The starting design was an antibody Fv modeled against a tetratricopeptide repeat protein from Aeromonas caviae, or possibly a single domain of it.

Target sequence: GNMYAEGKGEAEDIQQAHAWWRKAAEQGNAEAQFNLGLMYAKGQGVPQDDKQAVIWLRKAAEQGNAEAQFNLGVMY

Starting design: VH: QVQLVESGGGVVQPGRSLRLSCAASGFTFSDANMHWVRQAPGKGLEWVAVILSKKGATYSVDSVKGRFTISRDNSKNTLFLQMNSLRAEDTAVYYCAKLYLKIPGDGDEDVWGQGTTVTVSS VL: QSVLTQPPSVSAAPGQKVTISCSGSSSLIGYQFVSWYQQLPGTAPKLLIYDDTKRLSGIPDRFSGSKSGTSTTLGITGLQTGDEADYYCGTVDSSKEAFVFGGGTKLTVL

All structures and effects on binding were computed, and none was tested experimentally. Binder residues carry H: or L: for the heavy or light chain, target residues have no prefix, and numbering is sequential along each chain.

The Fv sat mostly on helices. H:Tyr59, L:Val92 and L:Glu97 gathered around Phe70, H:Leu52 and H:Leu101 met Val74, and H:Asn33 hydrogen-bonded to the Gly73 backbone. In CDR-L3, L:Ser94 and L:Ser95 engaged Glu67 and Asn71. A second patch centered on Lys42, which lay against L:Phe33 and formed a salt bridge with L:Asp52.

## H:Y59L + L:A98Y

H:Y59L + L:A98Y came out far behind the starting design in the prediction. H:Tyr59 in CDR-H2 had rested against Phe70, which L:Ala98 in CDR-L3 only grazed. The mutant could not be placed reliably, so lost aromatic packing and crowding near Phe70 were only possible explanations.

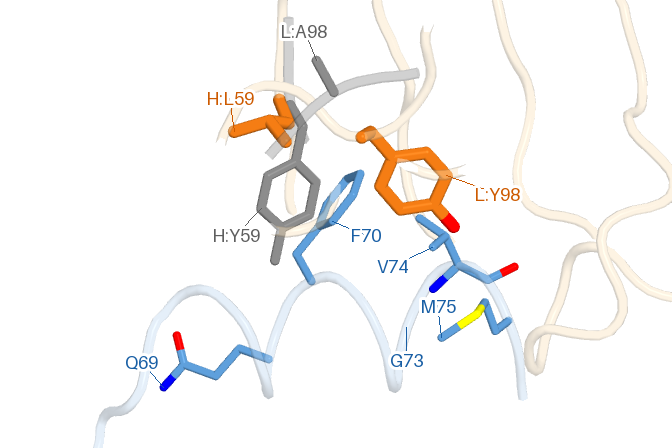
H:Y59L + L:A98Y overlaid on the earlier pose near Phe70 and Val74, with old side chains gray, new ones orange and target residues blue. Only one of the repeated predictions is pictured each time, with dashes for its possible hydrogen bonds; the discussion ignores those that don't recur across predictions.

## L:S94W + L:S95I

L:S94W + L:S95I was predicted to be strongly deleterious. L:Ser94 had touched Glu67 and hydrogen-bonded to Asn71, while L:Ser95 bonded to Glu67 through its backbone. No dependable pose emerged, and two bulky hydrophobic residues may have fitted this polar spot poorly.

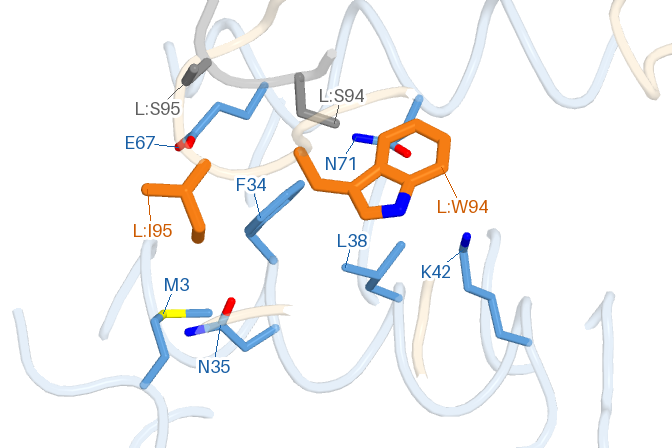
L:S94W + L:S95I, shown with Leu38, Glu67 and Asn71.

## L:Y31R + L:V92L

The L:Y31R + L:V92L mutant was predicted to bind more tightly and became the running best. In CDR-L1, L:Tyr31 had only brushed Tyr4, Leu38, Lys42 and Gln44, whereas arginine, a long and flexible donor, hydrogen-bonded to Asn35. L:Leu92 kept valine's contact with Phe70 and also reached Met75, extending the nonpolar packing. Elsewhere, H:Lys102 gained a hydrogen bond to the Ala41 backbone. Either change could have supplied the benefit, and both were carried forward.

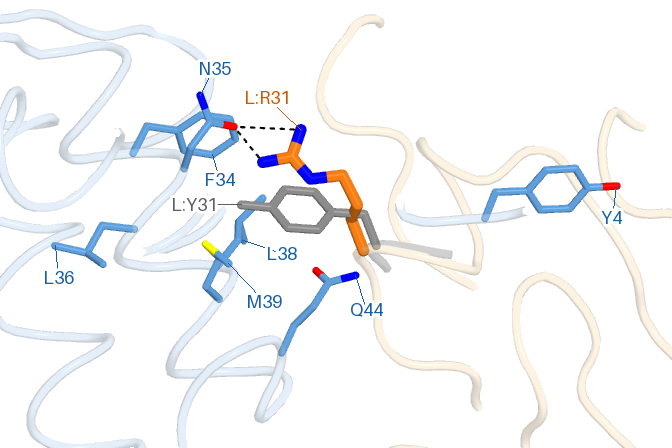
L:Y31R, shown with Tyr4, Asn35, Leu38 and Gln44.

## L:R31N + L:F33A

L:R31N + L:F33A was predicted to destabilize the complex severely, and no trustworthy pose resulted. Asparagine may have been too short to keep arginine's bond to Asn35, and alanine lacked the ring that had covered Ala41, Lys42 and Met75.

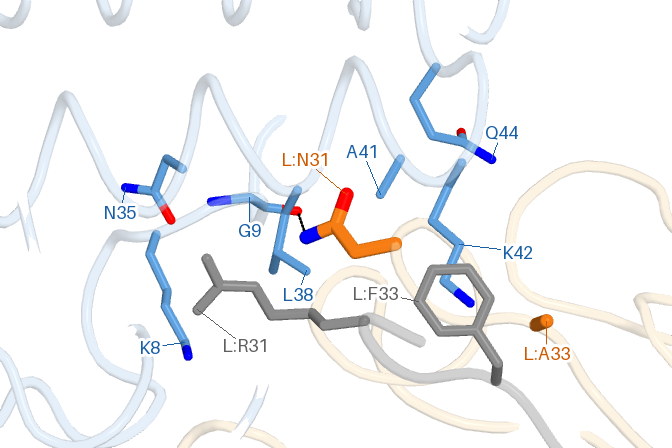
L:R31N + L:F33A, shown with Asn35, Ala41 and Lys42.

## H:Y59W + L:E97I

With H:Y59W + L:E97I, the design fell far behind the running best in the prediction. Both original residues had leaned on Phe70. A larger ring and a branched side chain might have been the wrong shapes there, although the mutant's placement was too uncertain to tell.

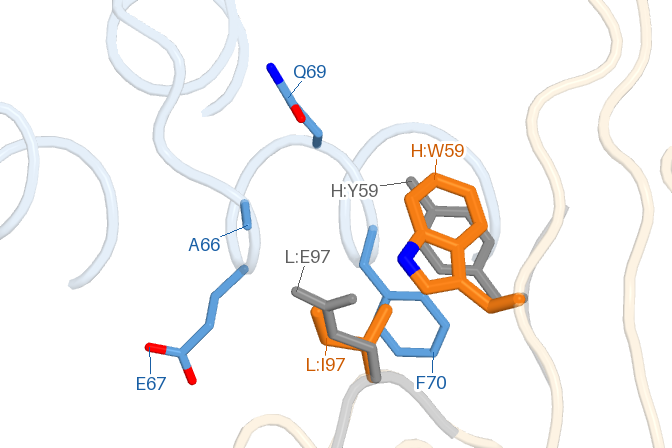
H:Y59W + L:E97I overlaid on the earlier pose near Ala66 and Phe70.

## L:E97K

L:E97K was predicted to be beneficial and joined the running best. In the preceding model, this CDR-L3 glutamate had touched Phe70, while lysine lay against both Phe70 and Ala66. Its longer aliphatic stem probably suited that surface, and a positive charge may have been more welcome near Glu67, though no salt bridge appeared. The gain came despite the loss of the H:Lys102 bond to Ala41.

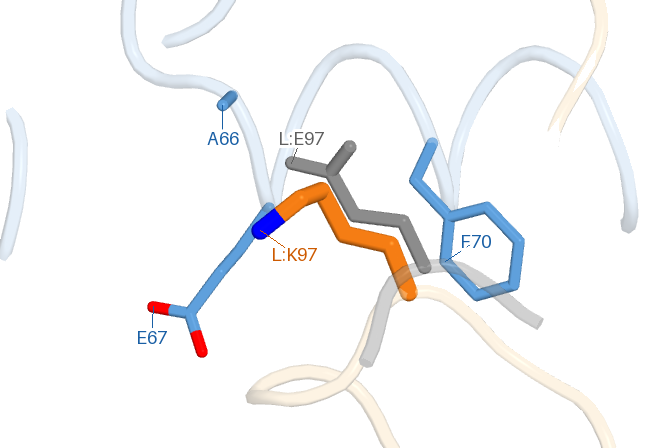
L:E97K, shown with Ala66, Glu67 and Phe70.

## H:N33Q + L:S94G

The H:N33Q + L:S94G mutant was predicted to bind far more weakly. H:Asn33 in CDR-H1 had been bonding to the backbones of Gly73 and Val74, a geometry that an extra methylene could have upset. Glycine removed the L:Ser94 hydroxyl beside Asn71 and may have loosened the loop. There was no reliable pose to check either idea against.

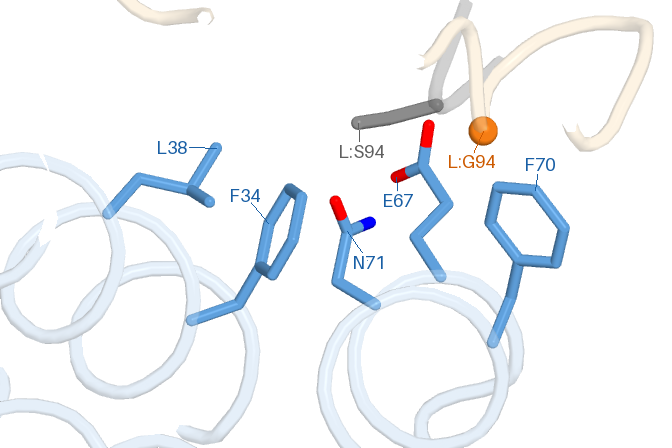
L:S94G overlaid on the earlier pose near Glu67 and Asn71.

## L:G30I + L:D52L

L:G30I + L:D52L was predicted to be roughly neutral and was not kept. L:Ile30 preserved glycine's backbone hydrogen bond to Gln44, in a target loop. In CDR-L2, L:Leu52 gave up the salt bridge and scarcely reached Lys42, but L:Asp51 formed a bridge instead. Framework L:Lys67 also no longer sat near the like-charged Lys42, so losses and gains plausibly canceled.

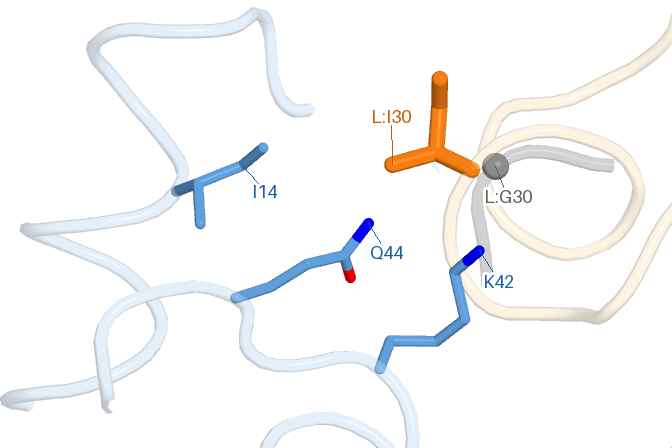
L:G30I, shown with Lys42 and Gln44.

## H:N33W

On its own, H:N33W was predicted to be highly deleterious. A small amide bonded to the Gly73 and Val74 backbones gave way to a large indole, and the Fv found no well-defined position. Tryptophan probably could not approach the helix in the same way.

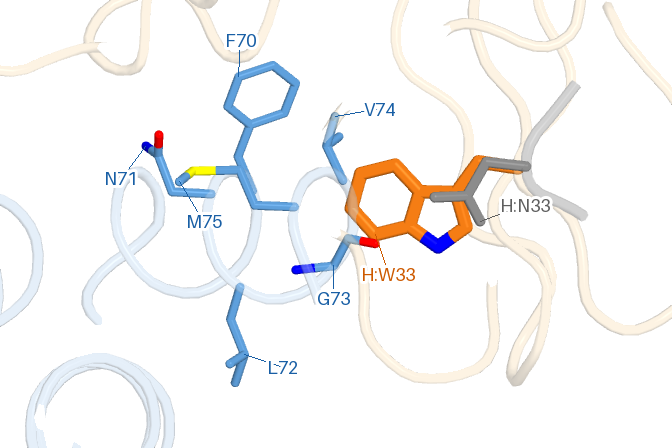
H:N33W overlaid on the earlier pose near Gly73 and Val74.

## H:L52N + H:K102Y

H:L52N + H:K102Y trailed the running best by a wide margin in the prediction. H:Leu52 had covered Gly73 and Val74, while H:Lys102 in CDR-H3 had paired with Asp50 and touched Met75 and Tyr76. The new contacts were unresolved, but adding polarity over a nonpolar patch and removing a salt bridge could each have been costly.

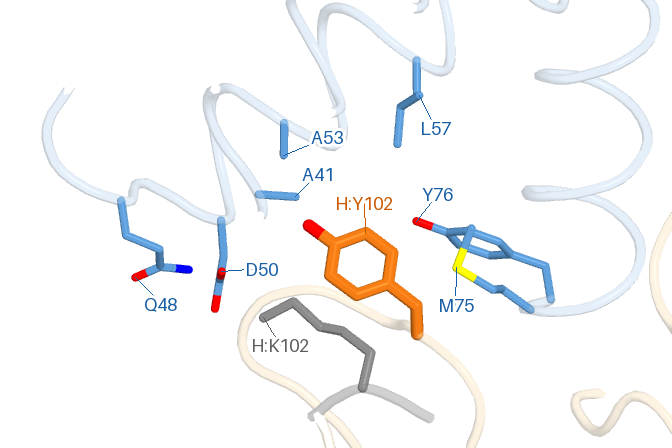
H:K102Y, shown with Asp50, Met75 and Tyr76.

## L:Q32Y + L:S94L

For L:Q32Y + L:S94L, much weaker binding was predicted. L:Gln32 had made a backbone hydrogen bond to Lys42 and, like L:Ser94, had also bonded to Asn71. Enlarging both partners of Asn71 may have crowded it, but the model gave no credible arrangement.

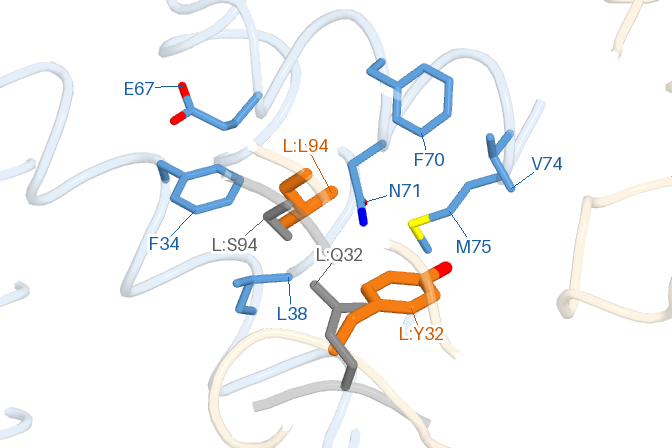
L:Q32Y + L:S94L, shown with Leu38, Glu67 and Asn71.

## L:L92P + L:S94T

L:L92P + L:S94T was predicted to destabilize the complex greatly, leaving its geometry uncertain. L:Leu92 had nestled among Phe70, Val74 and Met75. Proline could have reduced that packing and distorted CDR-L3, while threonine kept a hydroxyl but added a methyl where serine had met Glu67 and Asn71.

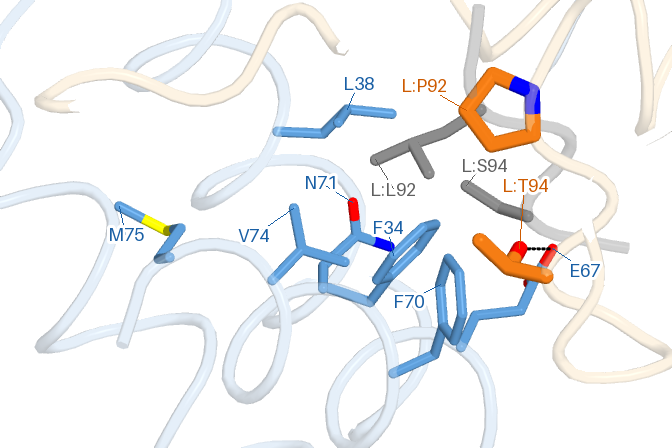
L:L92P + L:S94T, shown with Phe70, Asn71, Val74 and Met75.

## L:G30Y + L:Q32M

L:G30Y + L:Q32M came out ahead in the prediction, and both changes entered the running best. L:Tyr30 retained the backbone bond to Gln44 and added packing against it, which glycine had no side chain to offer. L:Met32 exchanged glutamine's bonds to Lys42 and Asn71 for contact with Leu38, a natural partner for a flexible nonpolar chain. The added packing apparently outweighed the lost bonds, though neither change was tried alone.

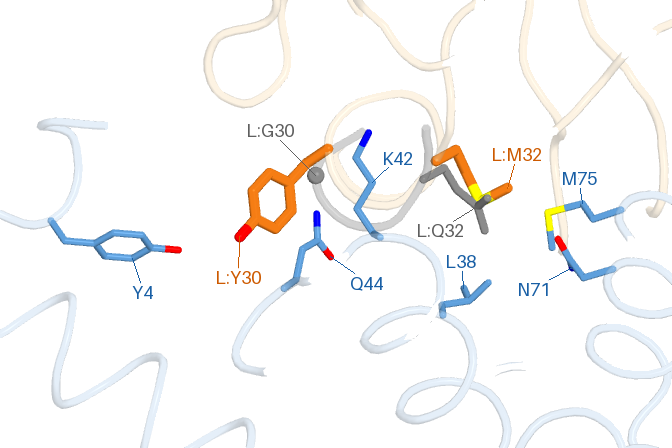
L:G30Y + L:Q32M, shown with Leu38, Lys42, Gln44 and Asn71.

## H:L52Y + L:F33I

The prediction put H:L52Y + L:F33I far behind the running best, without a settled pose. Tyrosine may have been too large for leucine's place over Gly73 and Val74. Isoleucine may have failed to span Ala41, Lys42 and Met75 as the phenyl ring had.

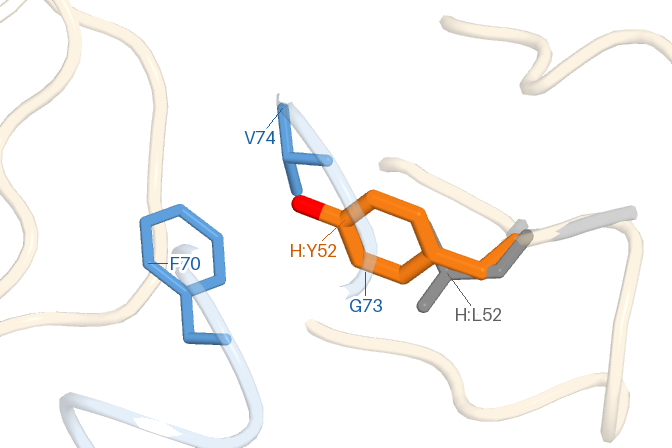
H:L52Y overlaid on the earlier pose near Gly73 and Val74.

## L:A98Y

L:A98Y alone was predicted to be strongly deleterious. Alanine had made only glancing contact with Phe70, and the mutant could not be positioned with confidence, which suggested little room for a ring. This change might therefore have been enough to explain the result of H:Y59L + L:A98Y, leaving the effect of H:Y59L unknown.

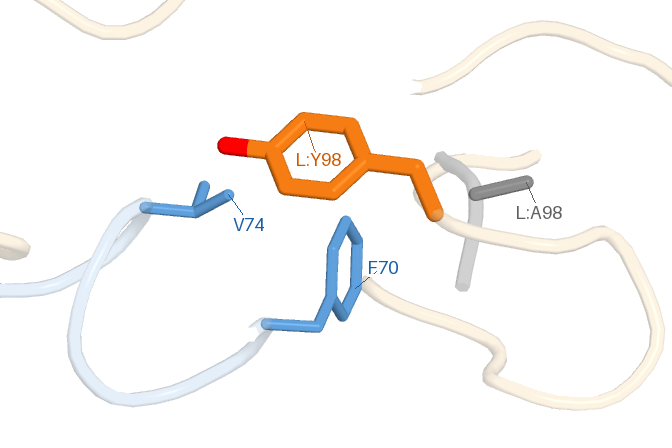
L:A98Y overlaid on the earlier pose near Phe70 and Val74.

## L:S94L

The L:S94L mutant was predicted to bind more weakly and was set aside. Leucine touched Phe34, Leu38, Glu67, Phe70 and Asn71, but serine's hydrogen bond to Asn71 disappeared, as did the contact between L:Met32 and Leu38. Broader packing apparently did not repay the loss of a polar bond and a neighbor's contact.

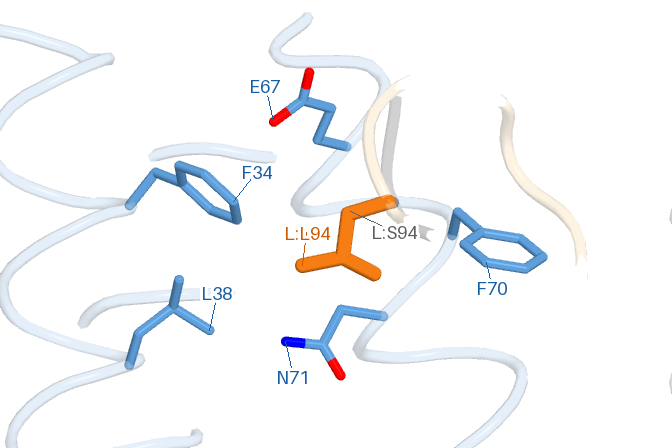
L:S94L, shown with Phe34, Leu38, Glu67, Phe70 and Asn71.

## The best design and what the target favored

The overall best carried L:G30Y + L:Y31R + L:Q32M + L:V92L + L:E97K. It came out far ahead of the start in the prediction, with moderate confidence in its modeled interface.

Final design: VH: QVQLVESGGGVVQPGRSLRLSCAASGFTFSDANMHWVRQAPGKGLEWVAVILSKKGATYSVDSVKGRFTISRDNSKNTLFLQMNSLRAEDTAVYYCAKLYLKIPGDGDEDVWGQGTTVTVSS VL: QSVLTQPPSVSAAPGQKVTISCSGSSSLIYRMFVSWYQQLPGTAPKLLIYDDTKRLSGIPDRFSGSKSGTSTTLGITGLQTGDEADYYCGTLDSSKKAFVFGGGTKLTVL

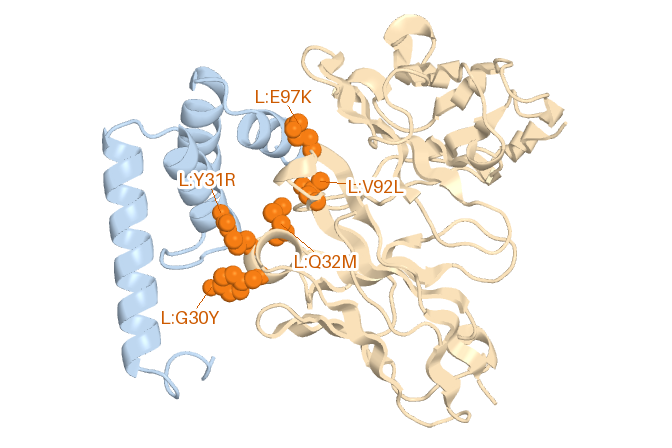
The final complex, with the target pale blue, the binder pale orange and side chains that differ from the start as orange spheres.

The predictions favored well-fitted nonpolar packing around Phe70, Val74 and Met75, supplied by L:Leu92, H:Leu52, H:Leu101, the ring of H:Tyr59 and L:Lys97, which was preferred to glutamate. Along the same helix, they favored keeping small hydrogen-bonding residues at H:Asn33 and L:Ser94, with L:Ser95 contributing through its backbone.

In CDR-L1, the favored combination was an aromatic L:Tyr30 on Gln44, a long donor at L:Arg31 reaching Asn35 and resting on Trp21, a flexible L:Met32 on Leu38, and the ring of L:Phe33 across Ala41, Lys42 and Met75. Both L:Asp51 and L:Asp52 paired with Lys42 in the final model, although a single acidic partner may suffice.

The clearest things to avoid, each isolated by a single change, were a large aromatic in place of H:Asn33 or L:Ala98 and leucine in place of L:Ser94. Replacing H:Leu52, H:Tyr59, H:Lys102 or L:Phe33, or swapping L:Leu92 for proline, was also disfavored, but only in paired changes whose costs could not be separated.